# Designing a minibinder for a bacterial nucleotidyl transferase domain

The target is a bacterial polymerase nucleotidyl transferase domain-containing protein.

Target sequence: MVDPTVVTVVRNYLQTLHDYGLEVRFGVVFGSWGHGKADEWSDIDLLVVSPRFDNQRNRRDVDLLWRLAARSDSRIEPIPCGERQWLEDNSSAIVEIARREGEPIHLPGQDNVVDAQNK

Starting binder sequence: QSLKEFLKDPNILYEAAELKVIAKFRYRRYKEKGDTKKAEIARKVVEINSSIIKIHKEFIKLEEEEEKKQ

Predicted structure:
């Protein structure tokens, strides 16, 4: 289970990405923090799942990931992942690790948001 | 070509981050198997890429501080 302070830090970072115009579906925390073993390595390995990365990793968007990580919490090390890649790619070791061992983190309101359209 | 362009190149950052994550995974697998020699090599790969990432993060932070200062 991921440390709640890490969850808060990551959630705020994802919200910051959204506010700067990068559409984020969710993040996935994995690696040392995904197992509660922060003392070996202090970094927060974070897969950032976004449709912006489905076809090409735009250099500007990747730069934004890292610039905003540095402003938010320098432990965050973001790795871009396409939404289609997250759903369908079985050839990426990083994506497989994140699926197996990672903790998904959603933006506030994405867990049960129903846009004001009646259900 | 300059050192500044290299330190800011996002390709270097995400490649180092990817290699670091793979090396962390291999480190855990080798430790589980008791292969301490390969685990130590994987640990060194983690540390090398962590240093690359740290240097780039520090450079980004310094440039942002200079922008604020004007």
């Amino acid at each position: 289970m991921v440390d709640p302070t890490v969850v808060t830090v990551v959630r705020n970072y994802l919200q910051t990405l959204h506010d700067y115009g990068l559409e984020v579906r969710f993040g996935v925390v994995f690696g040392s923090w995904g197992h509660g073993k922060a003392d070996e390595w202090s970094d927060i390995d974070l897969l950032v799942v976004s449709p912006r990365f489905d076809n090409q990793r735009n250099r500007r968007d990747v730069d934004l990931l890292w610039r905003l990580a540095a402003r938010s919490d320098s432990r965050i090390e973001p790795i871009p992942c396409g939404e289609r890649q997250w759903l369908e790619d079985n050839s990426s070791a990083i994506v497989e690790i994140a699926r197996r061992e990672g903790e998904p983190i959603h933006l506030p309101g994405q867990d049960n948001v129903v846009d004001a359209q009646n259900k | 070509q300059s050192l500044k362009e290299f330190l800011k190149d996002p390709n270097i950052l995400y490649e180092a981050a990817e290699l670091k994550v793979i090396a962390k995974f291999r480190y855990r697998r080798y430790k589980e198997k008791g292969d301490t020699k390969k685990a130590e090599i994987a640990r060194k790969v983690v540390e090398i890429n962590s240093s690359i990432i740290k240097i780039h993060k520090e450079f980004i932070k310094l440039e942002e501080e200079e922008e604020k200062k004007q």

Every structure and binding effect described here is a computed prediction, not a measurement.

## Contacts around the target's I94 and R67

The binder's E18, in helix 2, rests against the target's I79 and I94. What does E18->M do? The mutant is predicted to bind about as tightly as the parent, the best design so far, which therefore stays. Methionine touches only I94, so removing a charge beside these hydrophobic residues seems to bring no net gain.

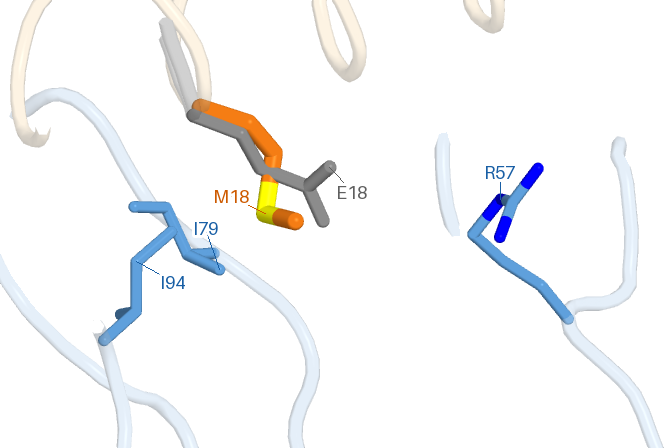
E18->M beside the target's R57, I79 and I94, with the old side chain gray, the new one orange and target residues blue. Here and below, any dashes link polar atoms that lie close in one sampled model; the text counts only contacts that most of the models share.

One turn along, the binder's I22 also touches the target's I94. How does I22->K compare? Predicted binding hardly moves, and the mutation is left behind. Lysine still reaches I94, probably using its hydrocarbon stem in place of isoleucine's branched chain.

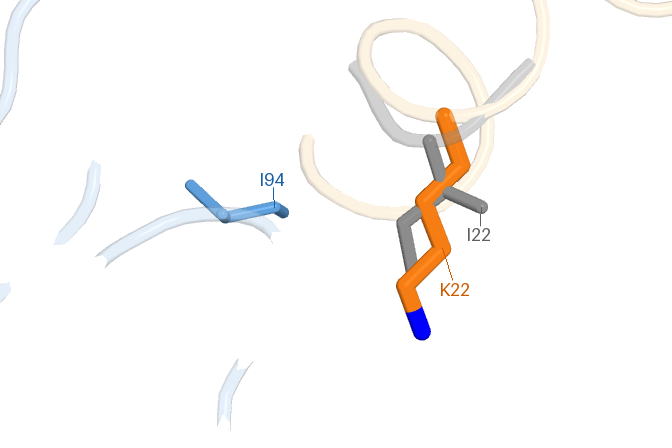
I22->K next to the target's I94.

In helix 3, the binder's I60 lies against the target's R67. What follows from shortening it with I60->V? The prediction is essentially unchanged, so I60 stays. Valine only grazes R67, suggesting that this contact contributes little.

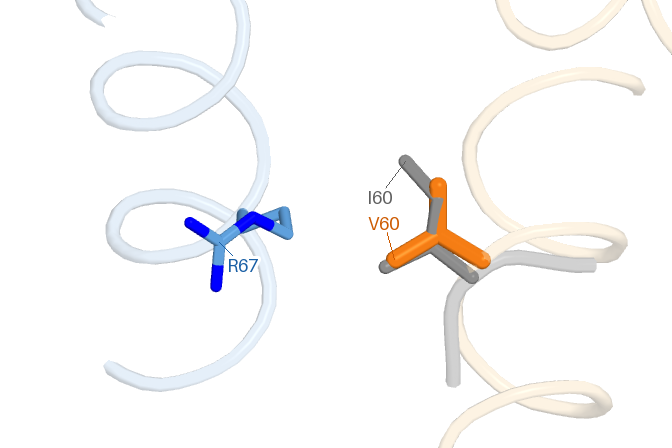
I60->V next to the target's R67.

## Along the target's R57 and W41 loops

The binder's N11, early in helix 2, has no consistent contact with the target. What happens with N11->F? This mutant is predicted to bind more tightly and becomes the parent. The ring settles against the target's R57, N58, R59 and V62. Aromatic rings pair well with arginine and hydrophobic side chains, and covering this surface plausibly explains the gain.

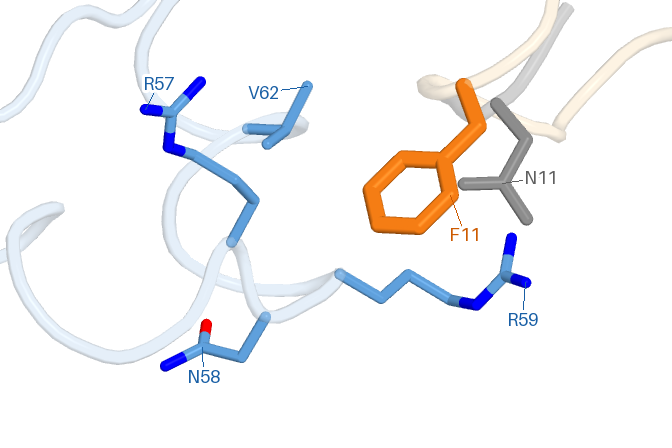
N11->F with the target's R57, N58, R59 and V62.

The binder's S50, in helix 3, likewise makes no lasting target contact. How does S50->R fare? Tighter binding is predicted, and the mutation joins F11 in the parent. Arginine lies against the target's W41 and forms a salt bridge with its D43, while the binder's K20 adds a bridge to the target's D45. A long, positive side chain appears to suit this acidic patch, reaching where serine cannot.

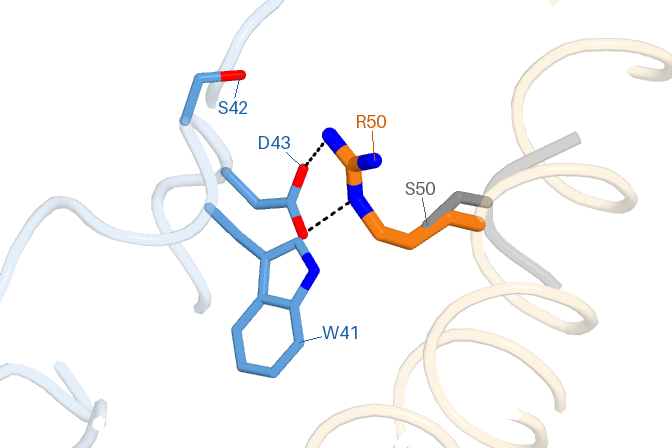
S50->R with the target's W41, S42 and D43.

Back in helix 2, the binder's Y14 hydrogen-bonds to the target's R57 and packs against R57, V62 and P80. What comes of Y14->R? The mutant is expected to bind much like the parent and is set aside. Of those partners, arginine keeps only P80, which suggests that tyrosine's other contacts offer little net benefit.

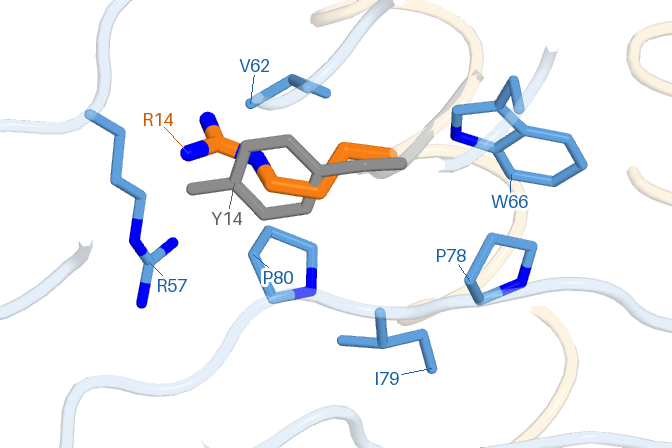
Y14->R near the target's R57, V62 and P80.

## The acidic cluster and its neighbors

The binder's K20, midway along helix 2, forms salt bridges with the target's D43, D45 and E77. What is the effect of K20->R, which keeps the charge? The mutant is predicted to bind far more weakly, so lysine stays. Arginine makes the same bridges, but the binder's K24 loses its bridge to D43, and the binder's V21 parts from the target's I94. The broader arginine tip may disturb its neighbors, though the contacts hardly explain so large a drop.

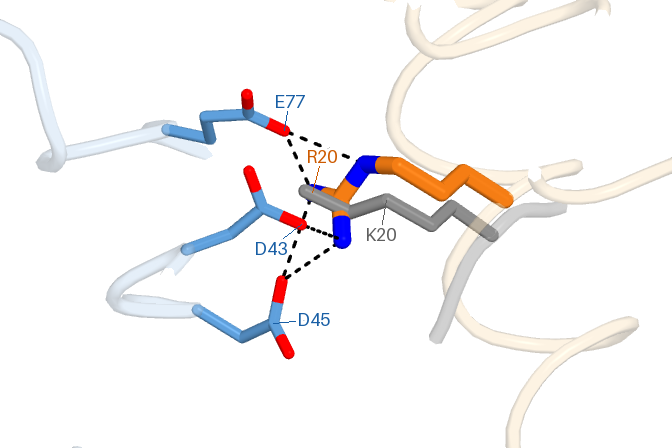
K20->R among the target's D43, D45 and E77.

From helix 3, the binder's K57 pairs with the target's E77, hydrogen-bonds to the backbone of S74 and leans on W66. What does reversing the charge with K57->E do? Predicted binding weakens, and the parent is retained. Glutamate merely brushes S74. It cannot donate the hydrogen bond and probably repels the E77 that lysine attracts.

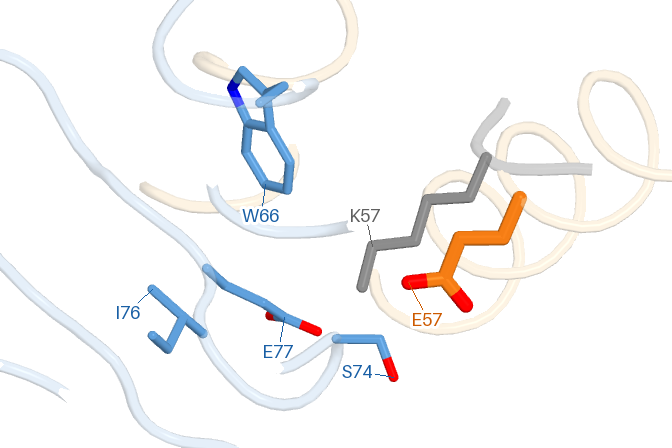
K57->E near the target's W66, S74 and E77.

What if K20->F puts a ring where the binder's lysine bridges the target's D43, D45 and E77? This mutant is predicted to bind more weakly and is dropped. Phenylalanine touches the target's W41, D43 and D45 but forms no salt bridges, and the binder's K24 again loses its bridge to D43. Packing seems a poor substitute for a compact positive charge here.

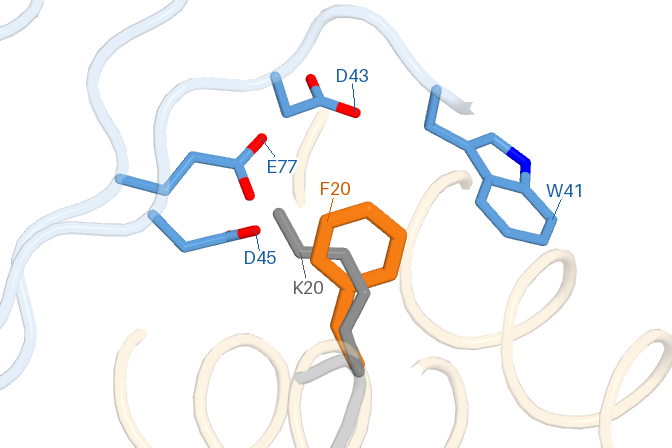
K20->F among the target's W41, D43, D45 and E77.

Farther along helix 2, the binder's F25 sits against the target's I97 and E101. Does adding a hydroxyl through F25->Y matter? Binding is predicted to stay about level, and F25 remains. Tyrosine keeps both contacts and hydrogen-bonds to the target's R100, a bond that may be worth little more than the bonds to water it replaces.

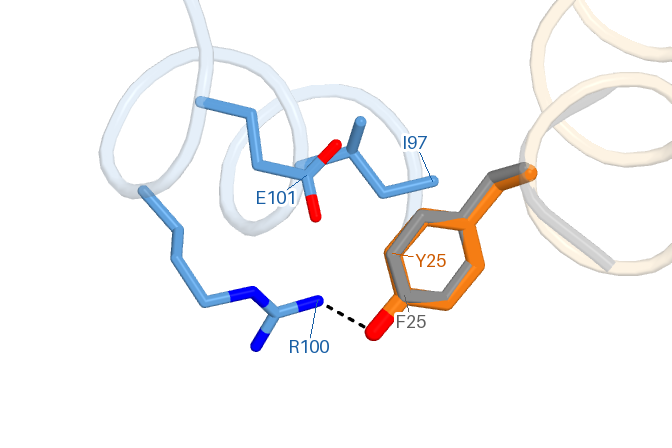
F25->Y with the target's I97, R100 and E101.

The binder's K24 lies along the target's W41 and forms salt bridges with D43 and D45. Where does K24->W lead? The mutant is expected to bind more weakly, leaving the parent in place. Tryptophan still meets W41, but the bridges vanish, and the binder's Y27 and E47 lose their own contacts with W41. Both lost charge and added bulk probably contribute.

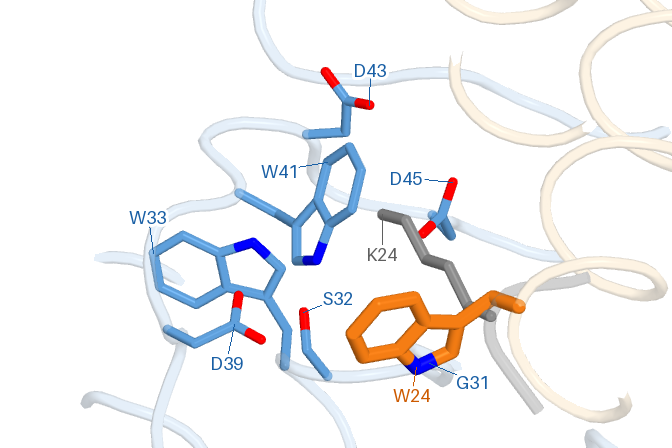
K24->W near the target's D39, W41, D43 and D45.

How does a ring with a polar tip, K20->Y, do in place of the binder's lysine and its bridges to the target's D43, D45 and E77? Weaker binding is predicted, and the mutation is discarded. Tyrosine hydrogen-bonds to D43 and touches D45, but has no charge to offer. Together with the arginine and phenylalanine mutants, this suggests that the site needs both lysine's charge and its slim shape.

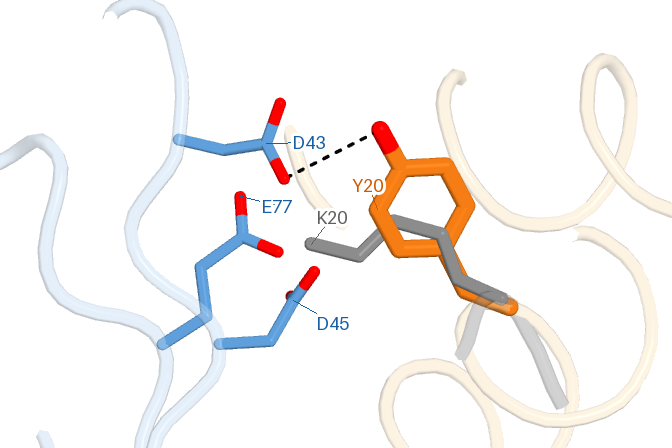
K20->Y among the target's D43, D45 and E77.

## The hydrophobic face opposite helix 2

The parent still has Y14, hydrogen-bonded to the target's R57 and touching V62 and P80. What does Y14->L change? Predicted binding is much the same, so the parent stands. Leucine packs against the target's R57, V62, I79 and P80, and the binder's E18 picks up a salt bridge to R57. Again, tyrosine's ring and hydroxyl look dispensable.

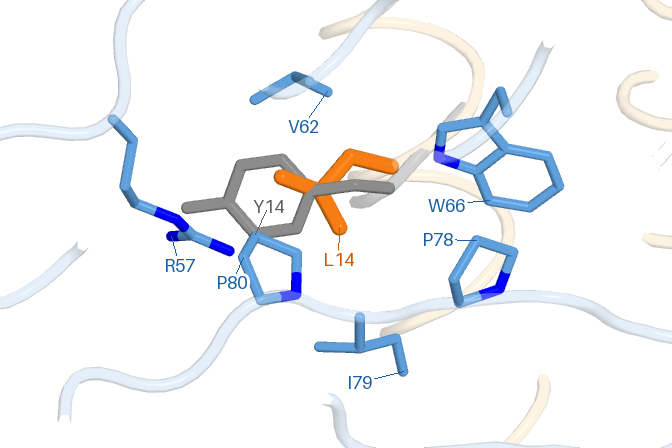
Y14->L near the target's R57, V62, I79 and P80.

What happens when F25->M replaces the binder's ring against the target's I97 and E101 with a flexible chain? The mutant is predicted to bind more weakly and is not kept. Methionine holds on to I97 but loses E101. Since tyrosine is tolerated, a broad, flat ring is probably what spans this surface.

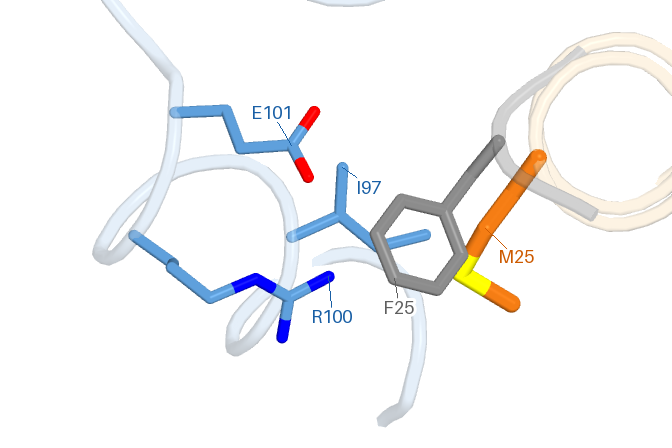
F25->M with the target's I97, R100 and E101.

The binder's V21 nestles among the target's F30, D45 and I94. How does V21->H fare? Predicted binding becomes much weaker, and valine stays. Histidine still touches F30 and I94 and hydrogen-bonds to D45, but the binder's A17 loses the target's I79, and K20 packs less closely on D43. A larger, polar ring likely fits poorly in this mostly hydrophobic pocket.

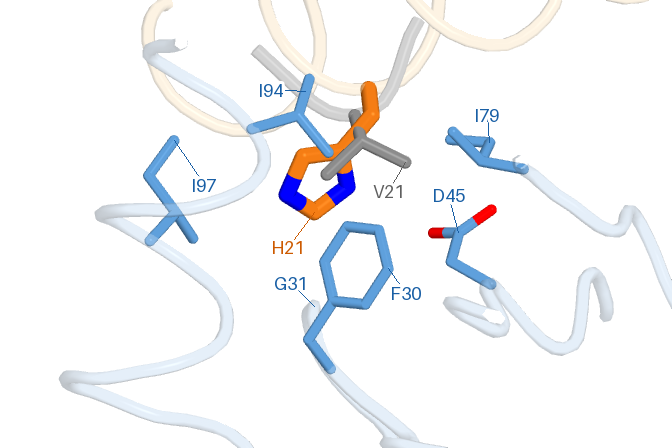
V21->H among the target's F30, D45, I79 and I94.

## Around the target's W66 helix

Near the end of helix 3, the binder's E64 pairs with the target's R67 in the current parent. What does the shorter acid in E64->D do? No real change in binding is predicted, and E64 is kept. Aspartate makes the same salt bridge, so this edge of the interface seems to accept either length.

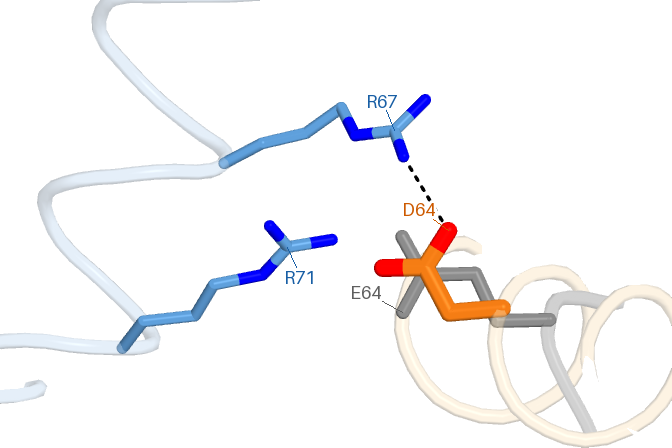
E64->D near the target's R67 and R71.

The binder's L13, in helix 2, presses on the target's W66. What is the result of L13->A? The mutant is predicted to bind more tightly and becomes the new parent. Alanine still touches W66, and the binder's H56 and I60 now reach it too, while K57 loses that contact. The smaller side chain may let the tryptophan settle more comfortably between the binder's helices.

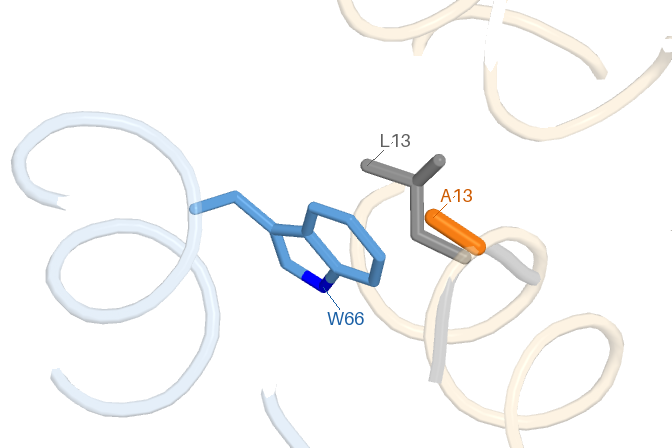
L13->A next to the target's W66.

Next door, the binder's Y14 hydrogen-bonds to the target's R57 and now touches V62, I79 and P80. What does Y14->A do in this parent? Binding is predicted to tighten, and the mutation is carried forward. Alanine keeps only P80, so the contacts do not explain the gain. Less bulk may ease the fit, though the level results for arginine and leucine come from a parent that still has L13.

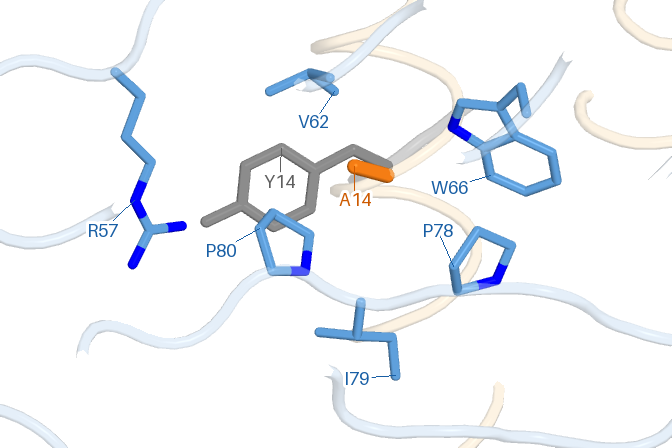
Y14->A near the target's R57, V62, I79 and P80.

The binder's I60 now touches the target's W66 as well as R67. Does moving its branch point with I60->L matter? The mutant is predicted to bind about as tightly as the parent, which is retained. Leucine keeps both contacts, and as with valine earlier, the exact hydrophobic shape seems unimportant.

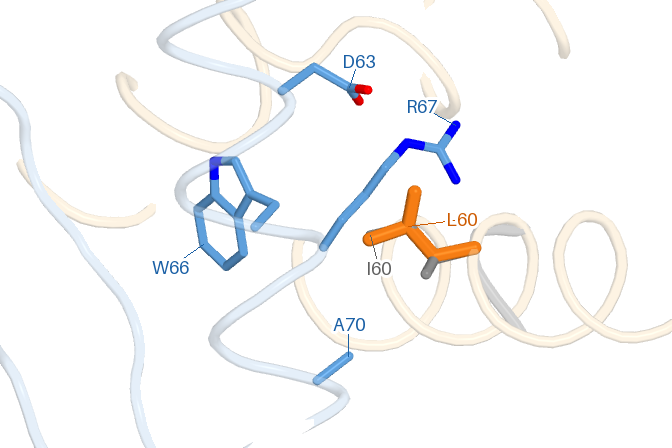
I60->L near the target's D63, W66, R67 and A70.

## What this target wants from a binder

The best design carries N11->F, L13->A, Y14->A and S50->R. It is predicted to bind far more tightly than the starting design, with a confidently modelled interface.

Final binder sequence: QSLKEFLKDPFIAAEAAELKVIAKFRYRRYKEKGDTKKAEIARKVVEINRSIIKIHKEFIKLEEEEEKKQ

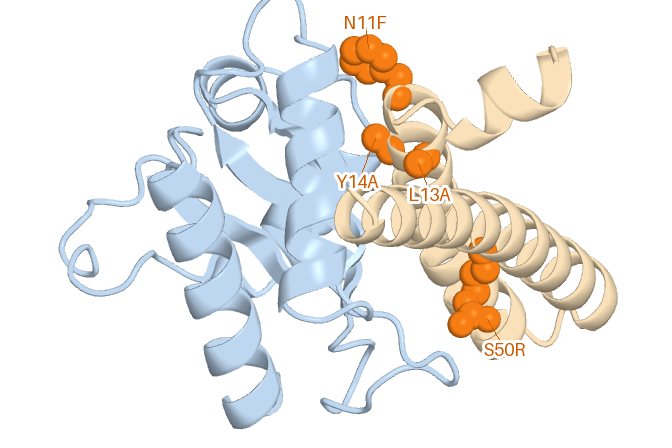
The final complex, with the target pale blue, the binder pale orange and side chains that differ from the start as orange spheres.

The predictions favor positive charge facing the target's D43, D45 and E77: lysine at binder positions 20, 24 and 57, and arginine at 50. They also favor phenylalanine at 11 against the target's R57, R59 and V62, compact valine at 21 beside its F30 and I94, and an aromatic ring at 25 over its I97. Alanine does best at 13, facing the target's W66, and at 14, facing its P80. Binder positions 18, 22, 60 and 64 tolerate the substitutions tried.

The predictions argue against arginine or aromatic rings at 20, histidine at 21, tryptophan at 24, methionine at 25 and glutamate at 57. On this target, a side chain's size and charge appear to matter more than simply adding a hydrogen bond.